Client: My target is a DUF2237 domain-containing protein: MDKNVLGTALKACCYAPKTGFYRDGFCKTGPEDVGTHVVCAIMTEEFLVYTKSQGNDLSTPIKMYQFPGLKPGDKWCLCASRWKQAYRAGKAPDVLLEATHEKALEIIDFELLLEHKYSEDQP

My starting binder is this nanobody: EVQLVESGGGLVQPGGSLTLSCAASGFTFSTSVMAWYRQAPGKKRELVAGINSKSITDYMDSVKGRFTISRDNAKNSVYLQMNSLRAEDTAVYYCATKRGGEPSLDVLSMSLWGQGTLVTVSS

This is the structural model for those sequences.
Amino acid sequence: MDKNVLGTALKACCYAPKTGFYRDGFCKTGPEDVGTHVVCAIMTEEFLVYTKSQGNDLSTPIKMYQFPGLKPGDKWCLCASRWKQAYRAGKAPDVLLEATHEKALEIIDFELLLEHKYSEDQP
Amino acid sequence: EVQLVESGGGLVQPGGSLTLSCAASGFTFSTSVMAWYRQAPGKKRELVAGINSKSITDYMDSVKGRFTISRDNAKNSVYLQMNSLRAEDTAVYYCATKRGGEPSLDVLSMSLWGQGTLVTVSS
């Protein structure tokens, strides 16, 4: 079935708000997902401001999708190339590796994701 | 053949009006999300307005109250009525379509683009 970047079963990213290309809480992807929404990340103000400036506005409500906008602390399935773009600018948010789909490795080197691994055990 | 074809661009004075049209073919239009984007010289392509299959709309702030997006499913067409035009509205305007439920109008999420129609607002 779907695997994460660690080679284990893909875990849910976020149910509230429900994330993912299929809006089922998982960072799953398929041929129709042009944006490759596979990176489960924890939003920061810095990232939300940066990615909005680049054309990826995740903080403003979108009426047609009943989307309230994201706030710092929310988990979300990001477009892999938008995460990588933010990484190159020093603005990438931390990621939940167990909830990040293995397809992310087609775009982002594993070492970069590992550098931004979210861990509650880390100071 | 799958296509989006824009029309209606031209030269107009500040304060004037134009109606842009986008004719779609080769895919199921009635269930699609349609959007207008624009790109001024030297600038990134930016969202202008979007409309979903139920005619719920979203607009960028700078065009709210001046521009209106609409759709006619019988004619497989989406329109952009532009009123009170300003010099900063000068750009090539593009029609685009998106699939999937992911709540993003990011250019990277658009699956099909038209060739564009030029709007020039000049005194």

How does it sit?

Consultant: All structures and binding changes here are computed predictions, not lab measurements. Numbering runs sequentially along each chain, without an antibody scheme.

The binder's CDR2 meets target Ile62, Lys63 and Met64. In CDR3, Gly101 and Glu102 lie by target Phe21, Pro103 nestles among target Arg23, Tyr65, Phe67 and Trp76, and Asp106 and Leu108 engage target Arg82. Binder Val33 and Lys98 rest against target Tyr65, while framework Lys44 hydrogen-bonds to target Gln54.

Client: Does N52Q+E102M weaken or strengthen binding?

Consultant: It weakens predicted binding, so the starting design remains the parent, the design we build on. Binder Met102 keeps glutamate's contacts with target Phe21 and His37, adding Gly20 and Trp76. However, the longer Gln52 loses asparagine's hydrogen bond to the target's Met64 backbone, and binder Thr57 and Asp58 lose contacts around target Lys63. A loosened CDR2 may outweigh the added packing, but neither change is isolated.

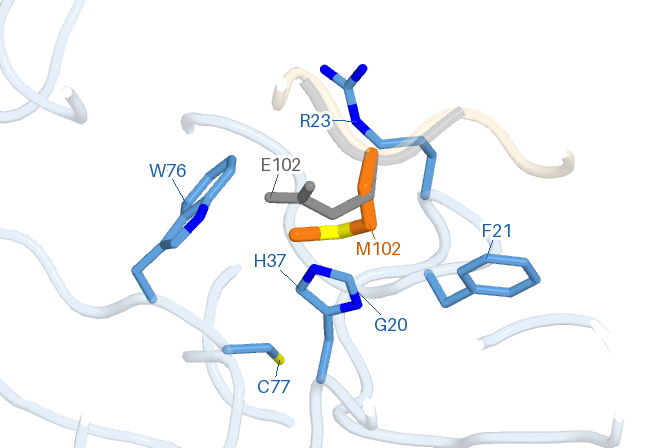
E102M is shown with the old side chain gray, the new one orange and target residues blue, including Phe21, His37 and Trp76. Throughout, dashed lines are the polar contacts of just the one model drawn; only those that persist from model to model count as bonds in the text.

Client: Would you tag D58E as better, worse or a tie?

Consultant: Far worse, by prediction. Binder Asp58 lies against target Ile62, Lys63 and Met64, hydrogen-bonding to the backbone of the latter two. With glutamate, no reliable pose emerges. The charge is unchanged, suggesting that those bonds need aspartate's shorter reach.

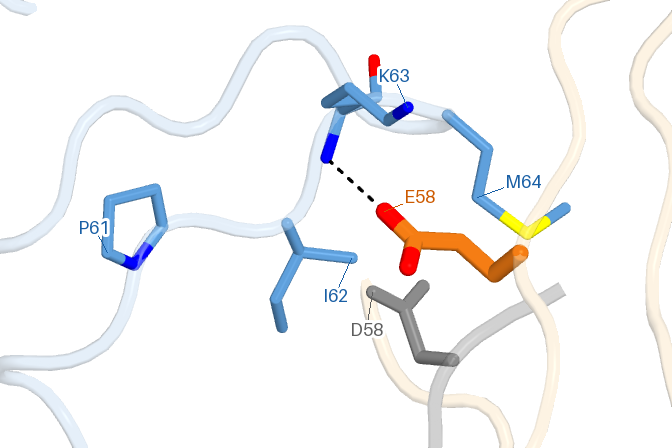
D58E is shown beside target Ile62, Lys63 and Met64.

Client: What's the effect of S104H?

Consultant: Negative, and strongly so in the model. Binder Ser104 only grazes target Asn56 and Tyr65, yet the histidine variant cannot be placed with confidence. Perhaps the ring crowds the interface or distorts CDR3.

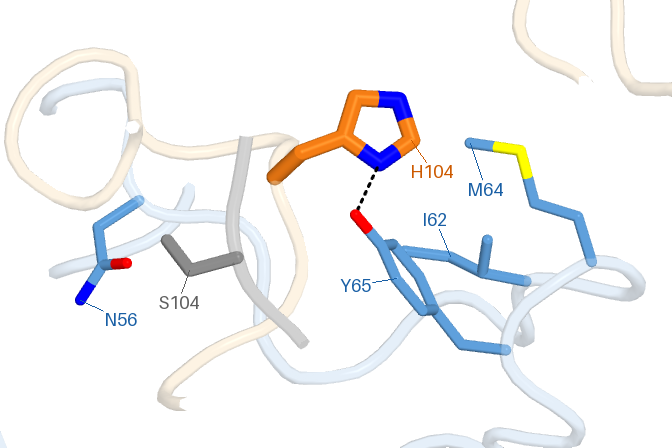
S104H is shown near target Asn56, Met64 and Tyr65.

Client: What do you predict for complex formation with G101N?

Consultant: It is predicted to be favoured, and this variant becomes the parent. Binder Asn101 preserves glycine's backbone hydrogen bonds to target Phe21 and Arg23, and also leans against that arginine. The extra packing may explain the gain.

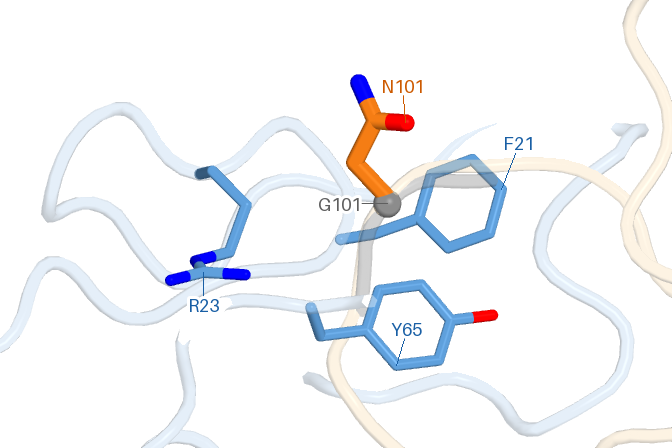
G101N is shown with target Phe21, Arg23 and Tyr65.

Client: Does P103D+L105Y strengthen binding or weaken it?

Consultant: It greatly weakens predicted binding, leaving no trustworthy pose. In the parent, Pro103 occupies the target's largely aromatic patch, and Leu105 touches target Met64 and Tyr65. Aspartate could bury a charge and relax the loop, while tyrosine could be too bulky. Either or both might be responsible.

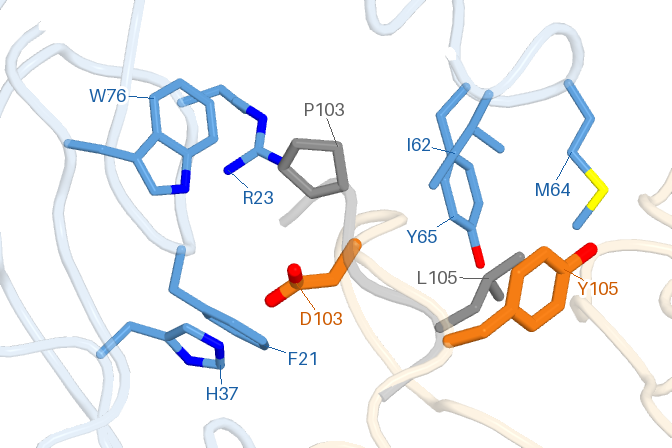
P103D+L105Y is shown among target Arg23, Met64, Tyr65 and Trp76.

Client: Is D58K better, worse or tied?

Consultant: Much worse, as modelled, with no dependable placement. Lysine reverses the charge and cannot accept hydrogen bonds from the target's Lys63 and Met64 backbone as binder Asp58 can. Together with D58E, this suggests a need for a short acceptor.

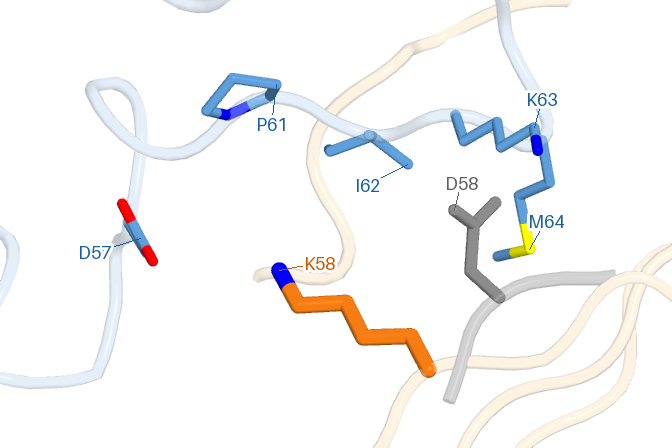
D58K is shown near target Asp57, Lys63 and Met64.

Client: Briefly, what effect does E102L have?

Consultant: A positive one on predicted binding, so it joins G101N in the parent. Binder Leu102 keeps the packing against target Phe21 and His37 and adds Gly20, although binder positions 101 and 102 both lose backbone hydrogen bonds to target Phe21. A nonpolar side chain probably suits this aromatic surface better than a carboxylate, which is costly to strip of water.

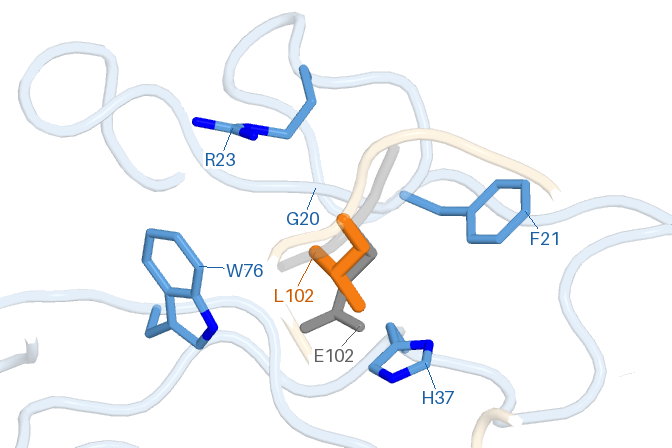
E102L is shown beside target Gly20, Phe21 and His37.

Client: How should D106P affect complex formation?

Consultant: It is predicted to be heavily disfavoured. Binder Asp106 touches target Asn56 and forms a salt bridge with target Arg82, whereas the variant has no convincing pose. Proline removes the charge and restricts the backbone, and either could matter.

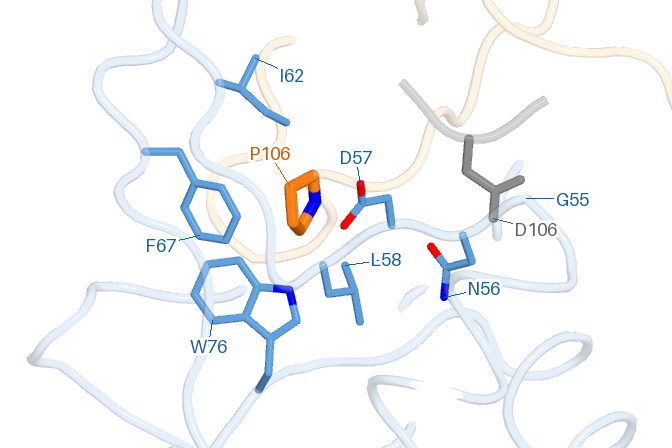
D106P is shown with the variant laid onto the earlier design's pose, near target Gly55, Asn56 and Trp76.

Client: Is binding weaker or stronger with G50R+P103L?

Consultant: Far weaker, the prediction says, and the binder's position becomes uncertain. Gly50 in the parent's CDR2 just brushes target Met64, so arginine may lack room. Leucine keeps binder position 103 nonpolar but gives up the compact ring that fits by target Phe67 and Trp76. Their separate effects are unknown.

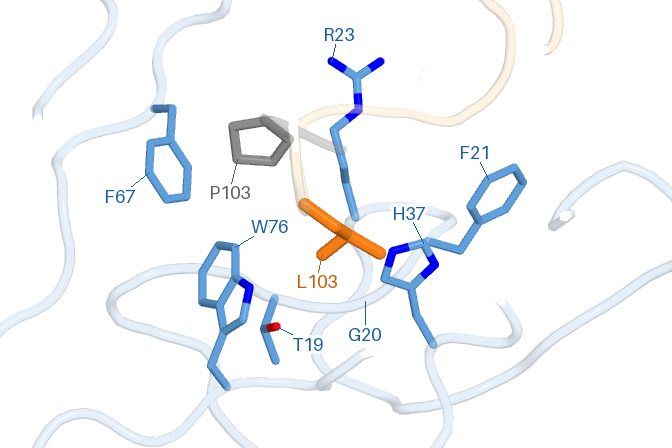
P103L is shown among target Arg23, Phe67 and Trp76.

Client: Which tag fits S109I: better, worse or tie?

Consultant: Worse, by a wide computed margin. Binder Ser109 hydrogen-bonds to target His37, while isoleucine, lacking a hydroxyl, only skims target Val34, Gly35 and His37. Other contacts shift too: binder Val107 gains a backbone bond with target Gly55, but binder Asn52 loses its bond to target Met64. The small polar serine may help seat the whole interface.

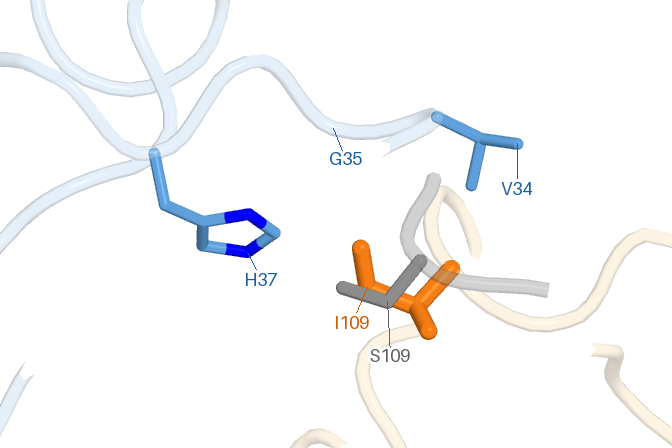
S109I is shown with target Val34, Gly35 and His37.

Client: The effect of L102S?

Consultant: Negative, in the prediction. Binder Ser102 still touches target Phe21 and regains a backbone bond there, but gives up leucine's packing against target Gly20 and His37. Contacts gained by binder Asn101 and Leu105 apparently don't compensate. Covering this surface seems to matter more than that bond.

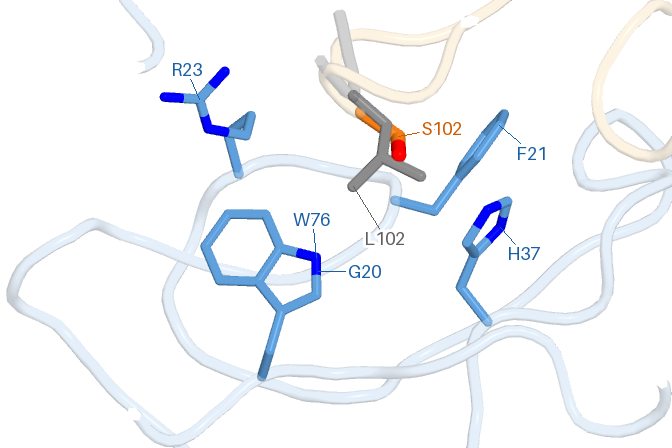
L102S is shown beside target Gly20, Phe21 and His37.

Client: What is the forecast for complex formation with L108Q?

Consultant: It is predicted to be strongly disfavoured. Like leucine, binder Gln108 rests against target Arg82, and it even adds a hydrogen bond to target Ser81, so the contacts don't explain the drop. Possibly leucine better suits the arginine's hydrocarbon stem.

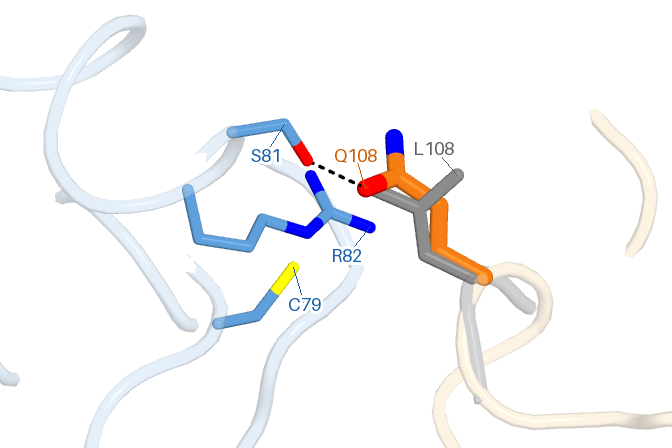
L108Q is shown with target Cys79, Ser81 and Arg82.

Client: Does I56T+L102F weaken or strengthen binding?

Consultant: It strengthens modelled binding, and both changes enter the parent. Binder Thr56 touches target Lys63 and Met64 just as isoleucine does. Binder Phe102 retains leucine's contacts and also reaches target Trp76. An aromatic ring among aromatic neighbours is a plausible benefit, though the credit cannot be assigned to either change alone.

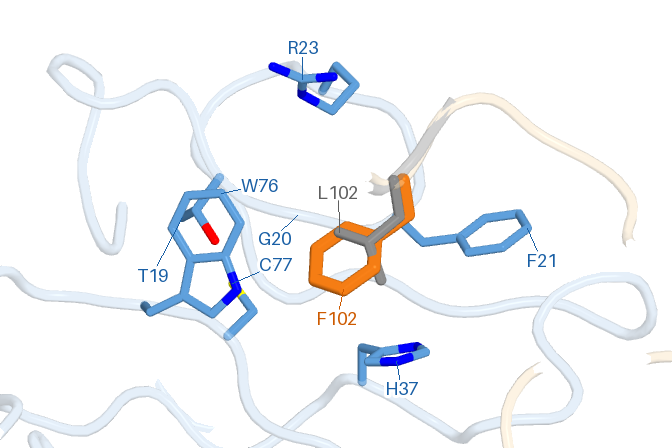
L102F is shown among target Gly20, Phe21, His37 and Trp76.

Client: Better, worse or tie for V33E?

Consultant: About a tie in predicted binding, so the parent keeps valine. Either side chain at this CDR1 position contacts target Met64 and Tyr65, and in the variant binder Lys98 gains packing against that tyrosine. Glutamate's stem may stand in for valine while its charge stays exposed to water.

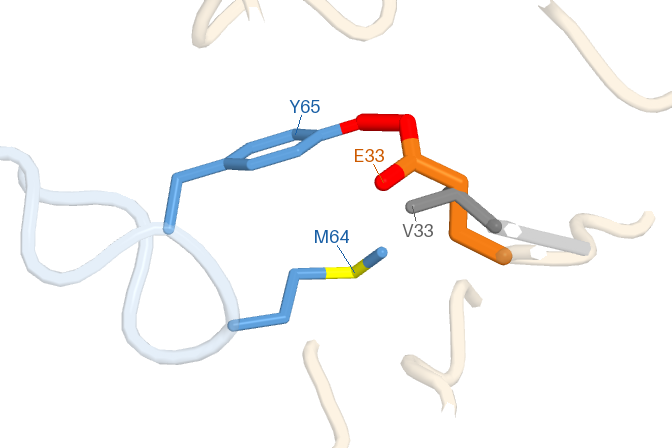
V33E is shown beside target Met64 and Tyr65.

Client: How would you sum up the effect of L108D?

Consultant: Sharply negative, as computed. Binder Asp108 loses leucine's contact with target Arg82 and finds no lasting replacement, although binder Lys98 gains packing against target Tyr65. An opposite charge nearby doesn't guarantee a salt bridge. As with L108Q, the likely preference is for a nonpolar side chain.

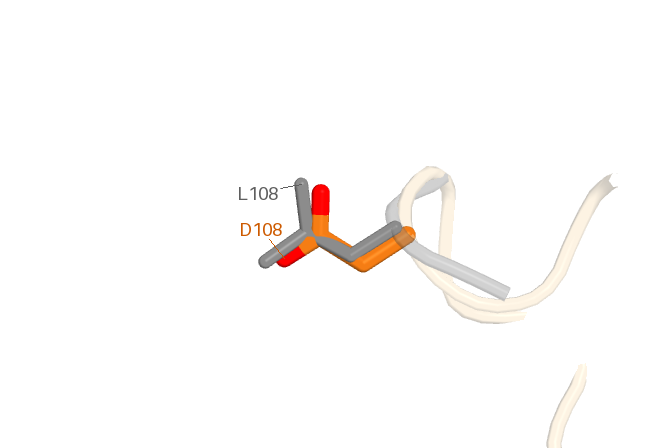
L108D is shown with the old binder laid onto the new pose and no target residue close enough to draw.

Client: Which design is best overall?

Consultant: The one carrying I56T+G101N+E102F relative to the start. It is predicted to bind far better, with a confidently modelled interface.

Its sequence is: EVQLVESGGGLVQPGGSLTLSCAASGFTFSTSVMAWYRQAPGKKRELVAGINSKSTTDYMDSVKGRFTISRDNAKNSVYLQMNSLRAEDTAVYYCATKRGNFPSLDVLSMSLWGQGTLVTVSS

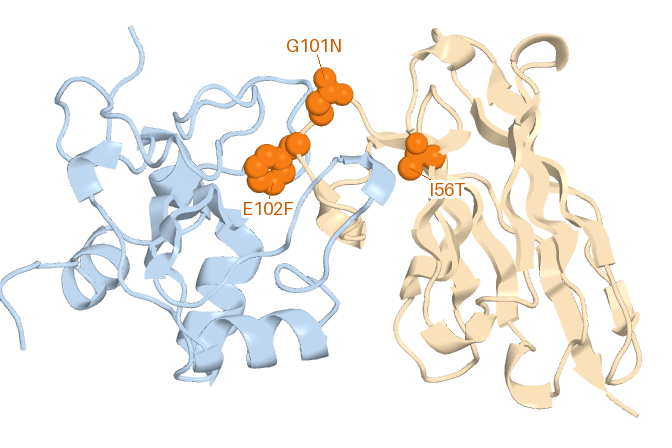
The whole final complex is shown with the target pale blue, the binder pale orange and the side chains changed by I56T+G101N+E102F as orange spheres.

Client: So what does this target want from a binder?

Consultant: The predictions favour a CDR3 that covers the target's aromatic surface around Phe21, His37 and Trp76. On the binder, that means a sizeable nonpolar residue at 102, leucine or, alongside Thr56, phenylalanine, with asparagine preferred to glycine at 101. Pro103 looks worth keeping, though its replacements appear only in paired changes.

They also favour short polar anchors: binder Asp58 for the target's Lys63 and Met64 backbone, probably helped by binder Asn52, and binder Ser109 for target His37. Target Arg82 appears to want both the charge of binder Asp106 and the nonpolar contact of binder Leu108.

Binder position 33 tolerates glutamate. The predictions argue against longer side chains at 58, serine at 102, bulk at 104 or 109, proline at 106, and polar or charged residues at 108.